Designing a minibinder against the chaperone SicP

The site on SicP from Castellaniella posed a problem of mixed chemistry. Its strands exposed hydrophobic side chains among polar and charged ones, so a binder had to cover greasy surface without burying polar groups unpaired.

Target sequence: MEEQNDILSRLGDRLGLNLSFGENGKCCLLLDQTLIISIESKSSGWLFYGLLQSSAGWQEKDFWRDLLALNLSLAEQQAGAIAYEPASDALLYTHRLPAAQLDVDDAYEFLGAFANQLEKVRTHLHSQ

Starting binder, 93 residues: MAKLDEEEAEEIKERLEEAFENVDEGDIEELREAAEEVFAYMDGLSEELKRMFDALINFLYNHNPDGNLGSFDEDDKEVYLKALFSFIEERVD

Folding the sequences together gives this model.
């Protein structure tokens, strides 16, 4: 944890942010004034969560089928996955940075790639 | 997804700013109540905005219950307002 806190702090320095893990092992941040992202420290590495937009379309016939099809496409790209979080009643985009790859440079690149994918998923869901 | 015109979006933002002025920093339940009063005032649009706000609030609480959003020098209210404004802007025609 102490090493992971140092990595997170140095990641924050590159972003112009003061980042630290809270008591729950999580750190939340707002990127580009639009992307709400959480990073959770786990023994297996860092799990990234990106908030997807509202549940407004959840009752539509094809919404969940199309969501599952998108997850198949994401899996083929070895990208993250769309998930439902019951505690927040929200859709999230999630992706894990493995512990073996956890250093400041890799975390910085991973966050950039995660943010890009999060934006693509958000855009796809808005176009439906 | 419900859409807002620019006038509706600006009114909601102004009401949220006003409502949050009287809320103690870091009191997430008070922030929630203040925002819900604004959303209830906006007939016809409030259910989708309420669900959007509830998801945002619950996500932020679940992922950062200490009220810190990882911004240097920003407080919880300012972070919440920025997040809400971003969601509102995505709904503007």
């Amino acid at each position: 944890m102490e090493e992971q806190n140092d990595i997170l702090s140095r990641l924050g320095d590159r972003l112009g942010l003061n980042l630290s893990f809270g008591e729950n092992g999580k750190c939340c941040l707002l990127l580009d004034q639009t992307l709400i992202i959480s990073i959770e420290s786990k023994s297996s590495g860092w799990l990234f969560y990106g908030l997807l937009q509202s549940s407004a379309g959840w009752q539509e016939k094809d919404f969940w089928r199309d969501l599952l099809a998108l997850n198949l496409s994401l899996a083929e790209q070895q990208a993250g996955a769309i998930a439902y979080e019951p505690a927040s009643d929200a859709l999230l985009y999630t992706h894990r940075l493995p512990a073996a790859q956890l250093d400041v440079d890799d975390a910085y690149e991973f966050l950039g790639a995660f943010a890009n994918q999060l934006e693509k998923v958000r855009t796809h869901l808005h176009s439906q | 997804m419900a859409k807002l015109d620019e006038e509706e979006a600006e009114e909601i933002k102004e009401r949220l700013e006003e409502a949050f002025e009287n809320v103690d920093e870091g009191d997430i339940e008070e922030l929630r109540e203040a925002a819900e009063e604004v959303f209830a005032y906006m007939d016809g649009l409030s259910e989708e905005l309420k669900r959007m706000f509830d998801a945002l609030i619950n996500f932020l609480y679940n992922h950062n219950p200490d009220g810190n959003l990882g911004s240097f020098d920003e407080d919880d209210k300012e972070v919440y307002l920025k997040a809400l404004f971003s969601f509102i802007e995505e709904r503007v025609d």

All structures and changes in binding described here were computed, not measured. Each design was made from the best design so far and compared with it, and all mutations were in the binder.

The first design, F59I, changed a helix 3 residue that lay against target I36, S38, Y49, L51 and L92. Predicted binding deteriorated sharply, and no reliable complex emerged. The shorter, branched isoleucine probably could not cover this broad patch.

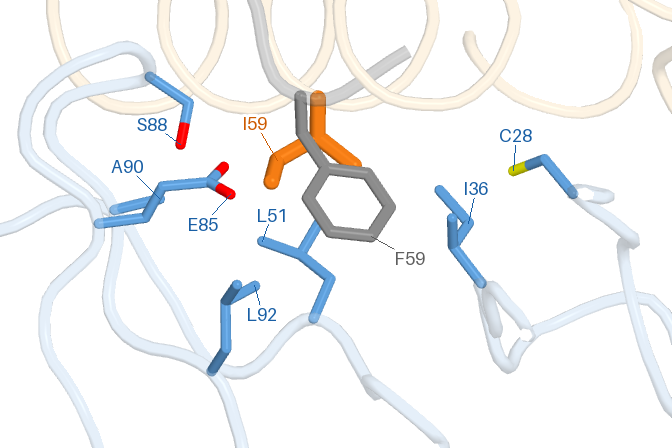
F59I near target I36, L51 and L92, with the old side chain gray, the new one orange and target residues blue. Dashes in these pictures mark polar contacts in a single prediction; a bond that most other predictions lack is treated as absent in the text.

N58K replaced a helix 3 asparagine touching target S88. From what the model said, it likely had no effect on binding. Lysine kept that contact, suggesting a tolerant position, although binder L69 and G70 lost their contacts with target C28.

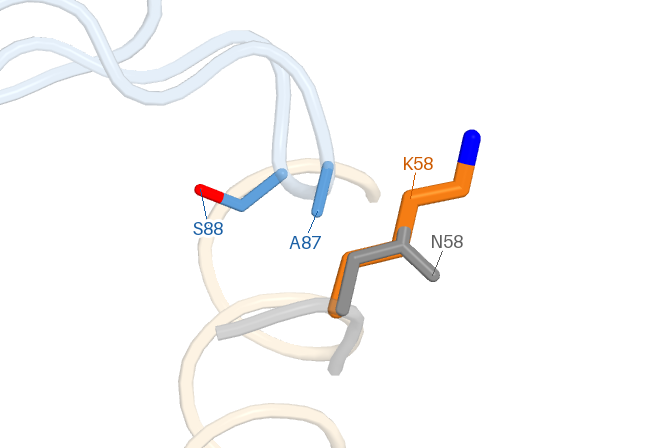
N58K beside target A87 and S88.

M52E+L69F altered a helix 3 methionine resting on target S54 and a loop leucine that touched target C28 and made a backbone hydrogen bond with L29. This variant was probably the stronger binder, and it became the best design so far. E52 hydrogen-bonded to the side chain and backbone of S54, F69 lay against C28, and binder S71 gained hydrogen bonds to target N18. Glutamate plausibly suited the polar serine, but neither mutation was tested alone.

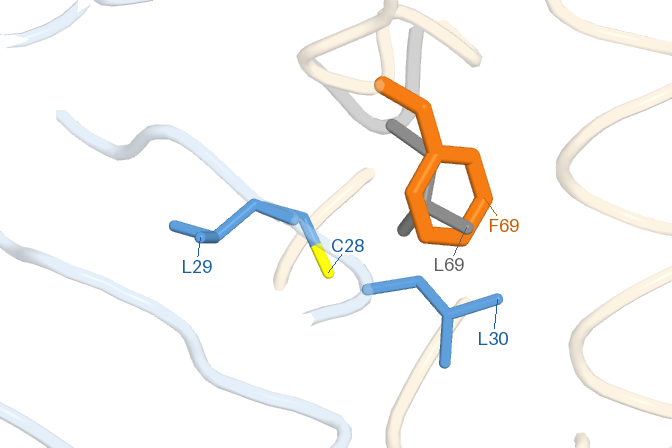
L69F beside target C28, L29 and L30.

E52L+H63F changed that glutamate and a helix 3 histidine that touched target K26 and Y49 and hydrogen-bonded to S38 and E85. The complex was likely far looser, and the model could not place the binder with confidence. Neither new side chain could form hydrogen bonds, so either may have left polar partners unsatisfied.

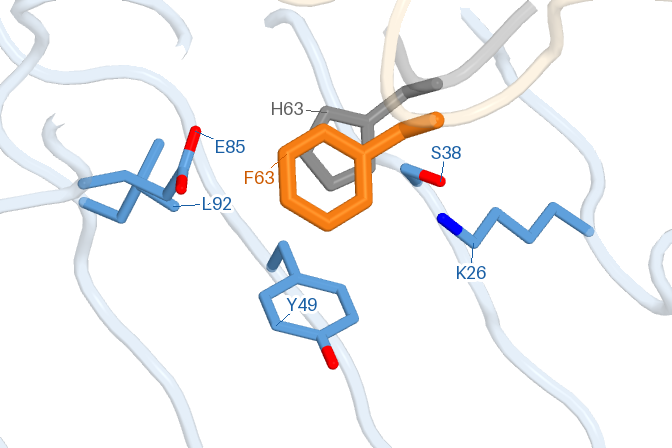
H63F among target K26, S38, Y49 and E85.

F59Y+N64K changed the phenylalanine over the hydrophobic patch and a loop asparagine touching target C28. Predicted binding deteriorated. Y59 kept much of the packing and hydrogen-bonded to the backbone of target Y49, while K64 traded C28 for a backbone hydrogen bond to target N24. The cost may have come from burying a hydroxyl or from rearranging the loop.

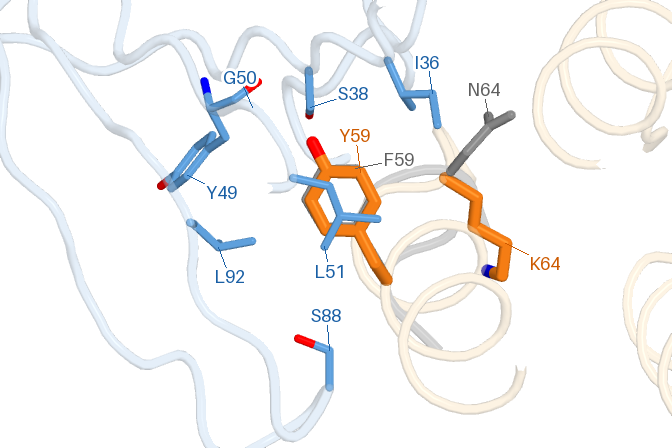
F59Y+N64K, shown with target I36, Y49, L51 and L92.

In A55F+D66T, the helix 3 alanine had touched target S54, and the loop aspartate had hydrogen-bonded to the backbone of target E23, close to its like charge. According to the model, the pair likely diminished binding greatly. F55 reached target L51, Q53, S54 and A90, but the binder shifted, E52 lost contacts with S54, and T66 found no stable partner. The ring may have been too bulky, though D66T could also have contributed.

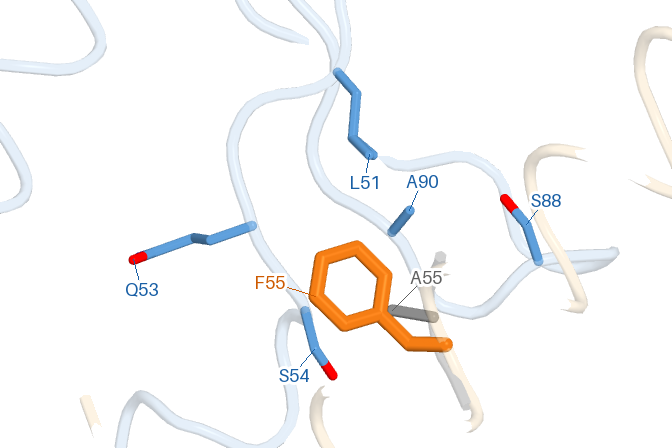
A55F among target L51, Q53, S54 and A90.

S71G changed a loop serine whose backbone hydrogen-bonded to target N18. The variant was probably an equally good binder. Glycine only grazed target L17 and N18, so those bonds apparently added little.

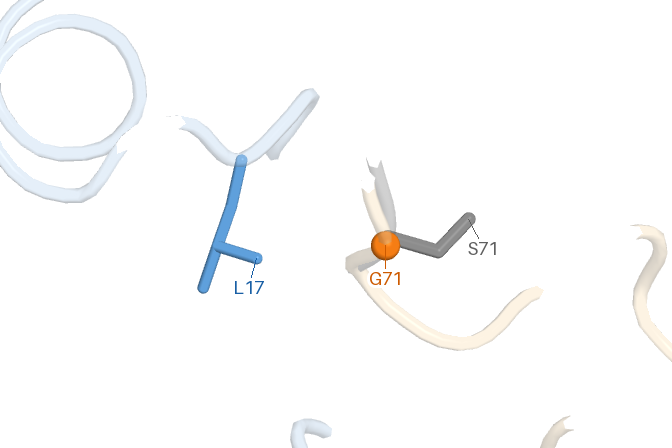
S71G near target L17.

H63R replaced the histidine bonded to target S38 and E85. The resulting complex was likely looser. Arginine formed a salt bridge with E85 but lost the S38 hydrogen bond and the K26 contact. Histidine's compact ring seemed to satisfy this polar cluster better than a long cation.

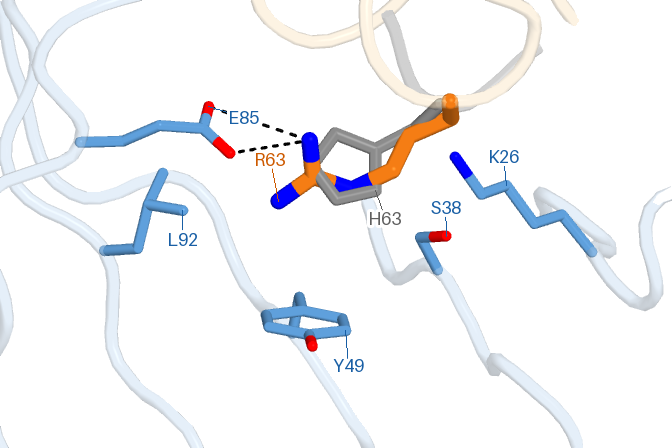
H63R among target K26, S38, Y49 and E85.

A55M+N58M changed the residues touching target S54 and S88, respectively. Predicted binding remained about the same. M55 spread to target L51, Q53 and A90, and M58 stayed on S88. Binder L56 and F59 lost contacts with target L51 and Y49, respectively, perhaps cancelling any gain.

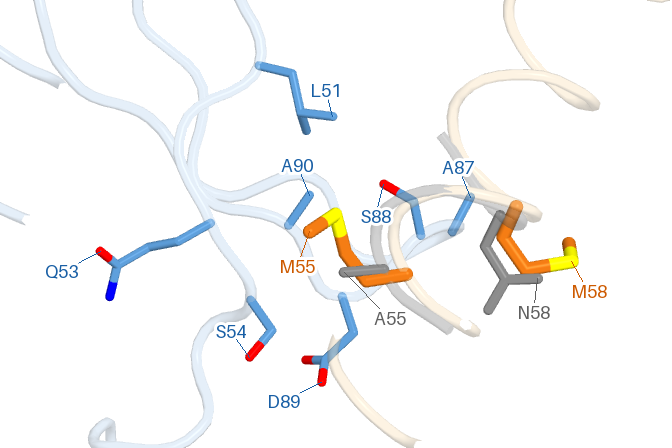
A55M+N58M near target L51, S54, S88 and A90.

G70N+S86L changed a loop glycine and a helix 4 serine, hydrogen-bonded to the backbones of target C28 and Q33, respectively. In the model, the pair likely had no effect on binding. N70 bonded to target N18 and C28, and L86 met target L30, Q33 and T34. These gains may have been offset as binder S71 released N18 and F59 left target I36.

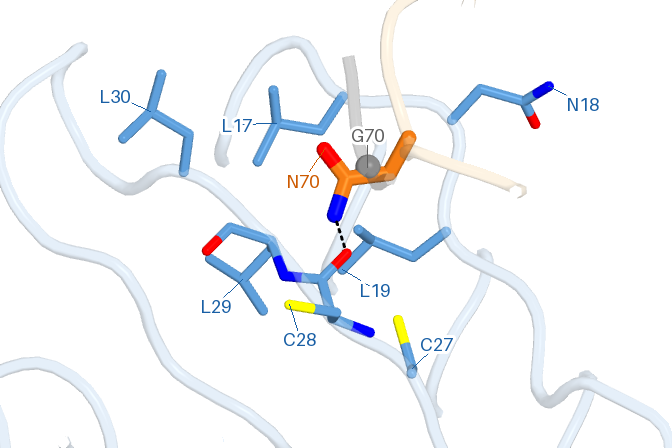
G70N near target N18, L19 and C28.

E52R+S86Y replaced the glutamate bonded to target S54 and the serine bonded to target Q33. This variant was probably a much weaker binder. R52 held S54 only through its own backbone, Y86 reached target T34 and R122, and binder G70 and S71 lost backbone bonds. Charge reversal or added bulk could have been responsible.

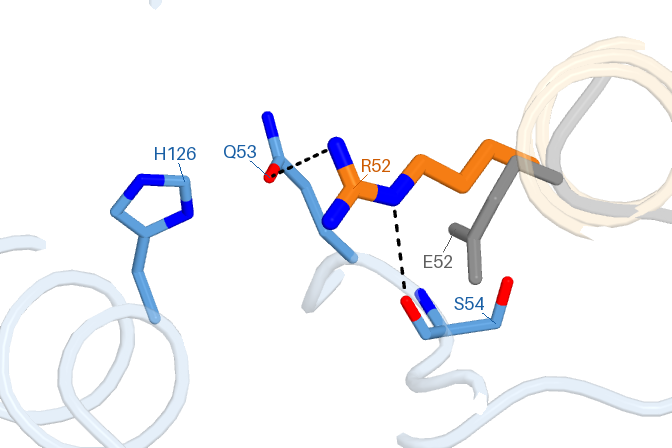
E52R near target Q53, S54 and H126.

A55V enlarged the alanine beside target S54. The complex was likely tighter, and this became the best design so far, retaining M52E+L69F. Valine touched target S54, D89 and A90. Binder G70 gained a backbone bond to target N18 and F72 settled against target L17 and N18, although E52 lost its bond to the S54 backbone. Valine plausibly filled a small space without the crowding that larger residues risked.

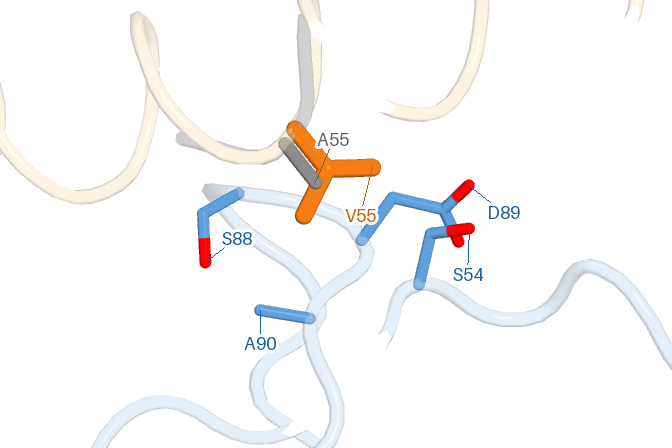
A55V among target S54, D89 and A90.

R51A+D75Q changed a helix 3 arginine and a loop aspartate, neither then in steady contact with the target. Predicted binding deteriorated sharply. A51 brushed target S54 and Q75 bonded to the backbone of target N18, while binder H63, N64 and P65 lost contacts. The old residues may have supported the binder's own shape, but the contacts did not settle this.

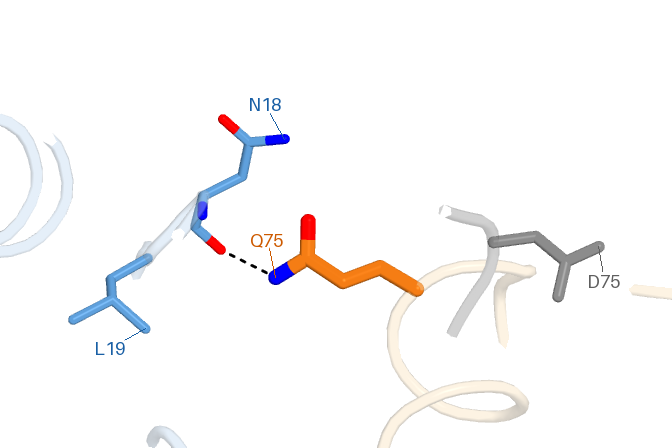
D75Q near target N18 and L19, with the old binder superimposed on the new pose.

L56A+Y80F changed a helix 3 leucine that skimmed target I36 and L51 and a helix 4 tyrosine without a stable target contact. The model indicated that the pair likely diminished binding greatly. A56 hardly reached L51, F80 still had no partner, and binder F69, G70 and F72 lost contacts. Weakened packing within the binder was one possible cause.

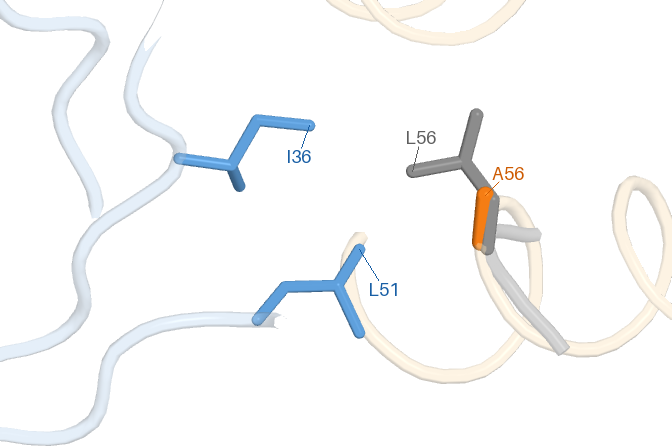
L56A near target I36 and L51.

G70S replaced the glycine now backbone-bonded to target N18. The variant was probably a far weaker binder. Serine touched target L19 and bonded to the C28 backbone instead, while binder V79 and A83 left target L30. Since asparagine had been tolerated here alongside S86L, before A55V, the loop may have needed a backbone shape that glycine and asparagine adopt more readily than serine.

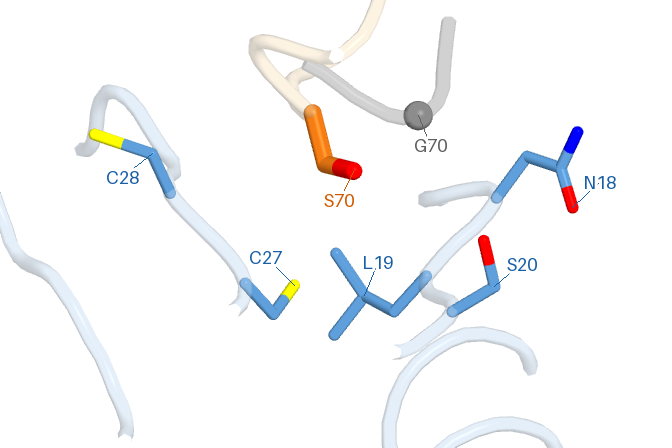
G70S near target N18, L19 and C28.

N58K+Y80F revisited the asparagine on target S88 and the tyrosine lacking a steady target partner. The complex was likely looser. K58 kept S88 and F80 gained nothing, while binder E52, H63 and N64 lost contacts. N58K alone had been neutral in the starting binder, which cast suspicion on Y80F without isolating it.

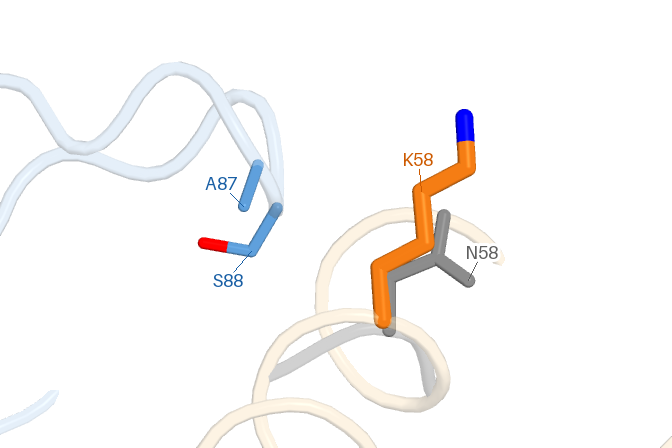
N58K beside target A87 and S88.

N68E+F69G changed a loop asparagine that grazed target C28 and the phenylalanine lying on target C28 and L29. Predicted binding deteriorated. Neither new residue held a lasting contact. Losing the ring probably removed an anchor for the loop, though the added charge may also have mattered.

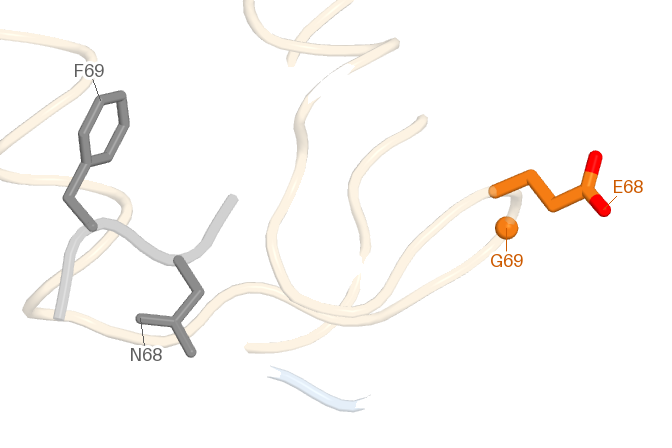
N68E+F69G, with the old binder superimposed on the new pose and no target residue near enough to draw.

E52S+F72D replaced the glutamate touching target S54 and the loop phenylalanine covering target G16, L17 and N18. By the model's account, the pair likely diminished binding. S52 only brushed target Q53, and D72 scarcely met G16 and L17. Serine may have been too short, and aspartate poorly suited to lying against leucine.

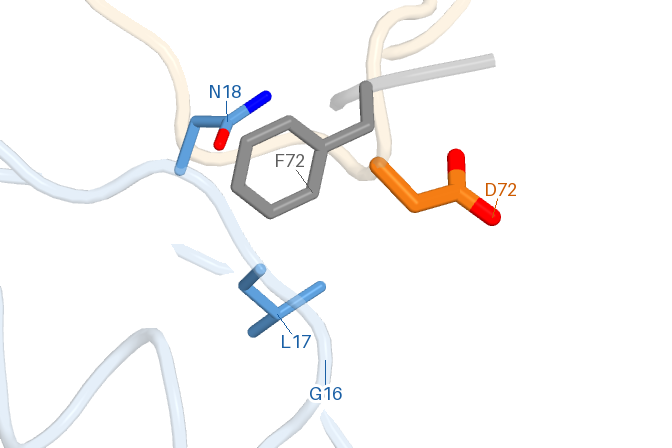
F72D beside target G16, L17 and N18.

The best design overall carried M52E+A55V+L69F. It was predicted to bind far better than the starting binder, with a confidently modelled interface.

Final sequence: MAKLDEEEAEEIKERLEEAFENVDEGDIEELREAAEEVFAYMDGLSEELKREFDVLINFLYNHNPDGNFGSFDEDDKEVYLKALFSFIEERVD

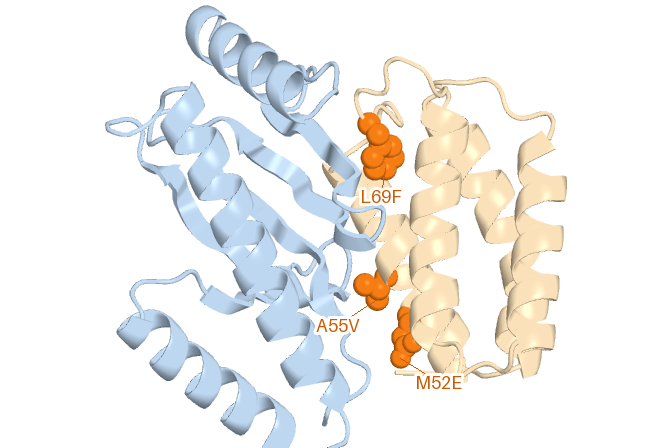
The final complex, with the target pale blue, the binder pale orange and the side chains that differ from the start as orange spheres.

The predictions favored a binder whose helix 3 placed phenylalanine at 59 over target I36, L51 and L92, histidine at 63 between target S38 and E85, and a modest hydrophobic residue, valine, at 55 beside target A90. In the loop, they favored glycine at 70 against target N18. Glutamate at 52 by target S54, and phenylalanines at 69 on target C28 and L29 and at 72 on target L17, were supported only by paired mutations. Binder V79 and A83 on target L30, and a salt bridge from E90 to target R122, were also present but untested. Positions 58 and 71 appeared tolerant.

The predictions argued against isoleucine at 59, arginine at 63 and serine at 70, and less directly against an aromatic ring at 55. They also suggested caution with binder R51, L56, D75 and Y80, since designs that changed them fared worse even though these residues made little contact with the target.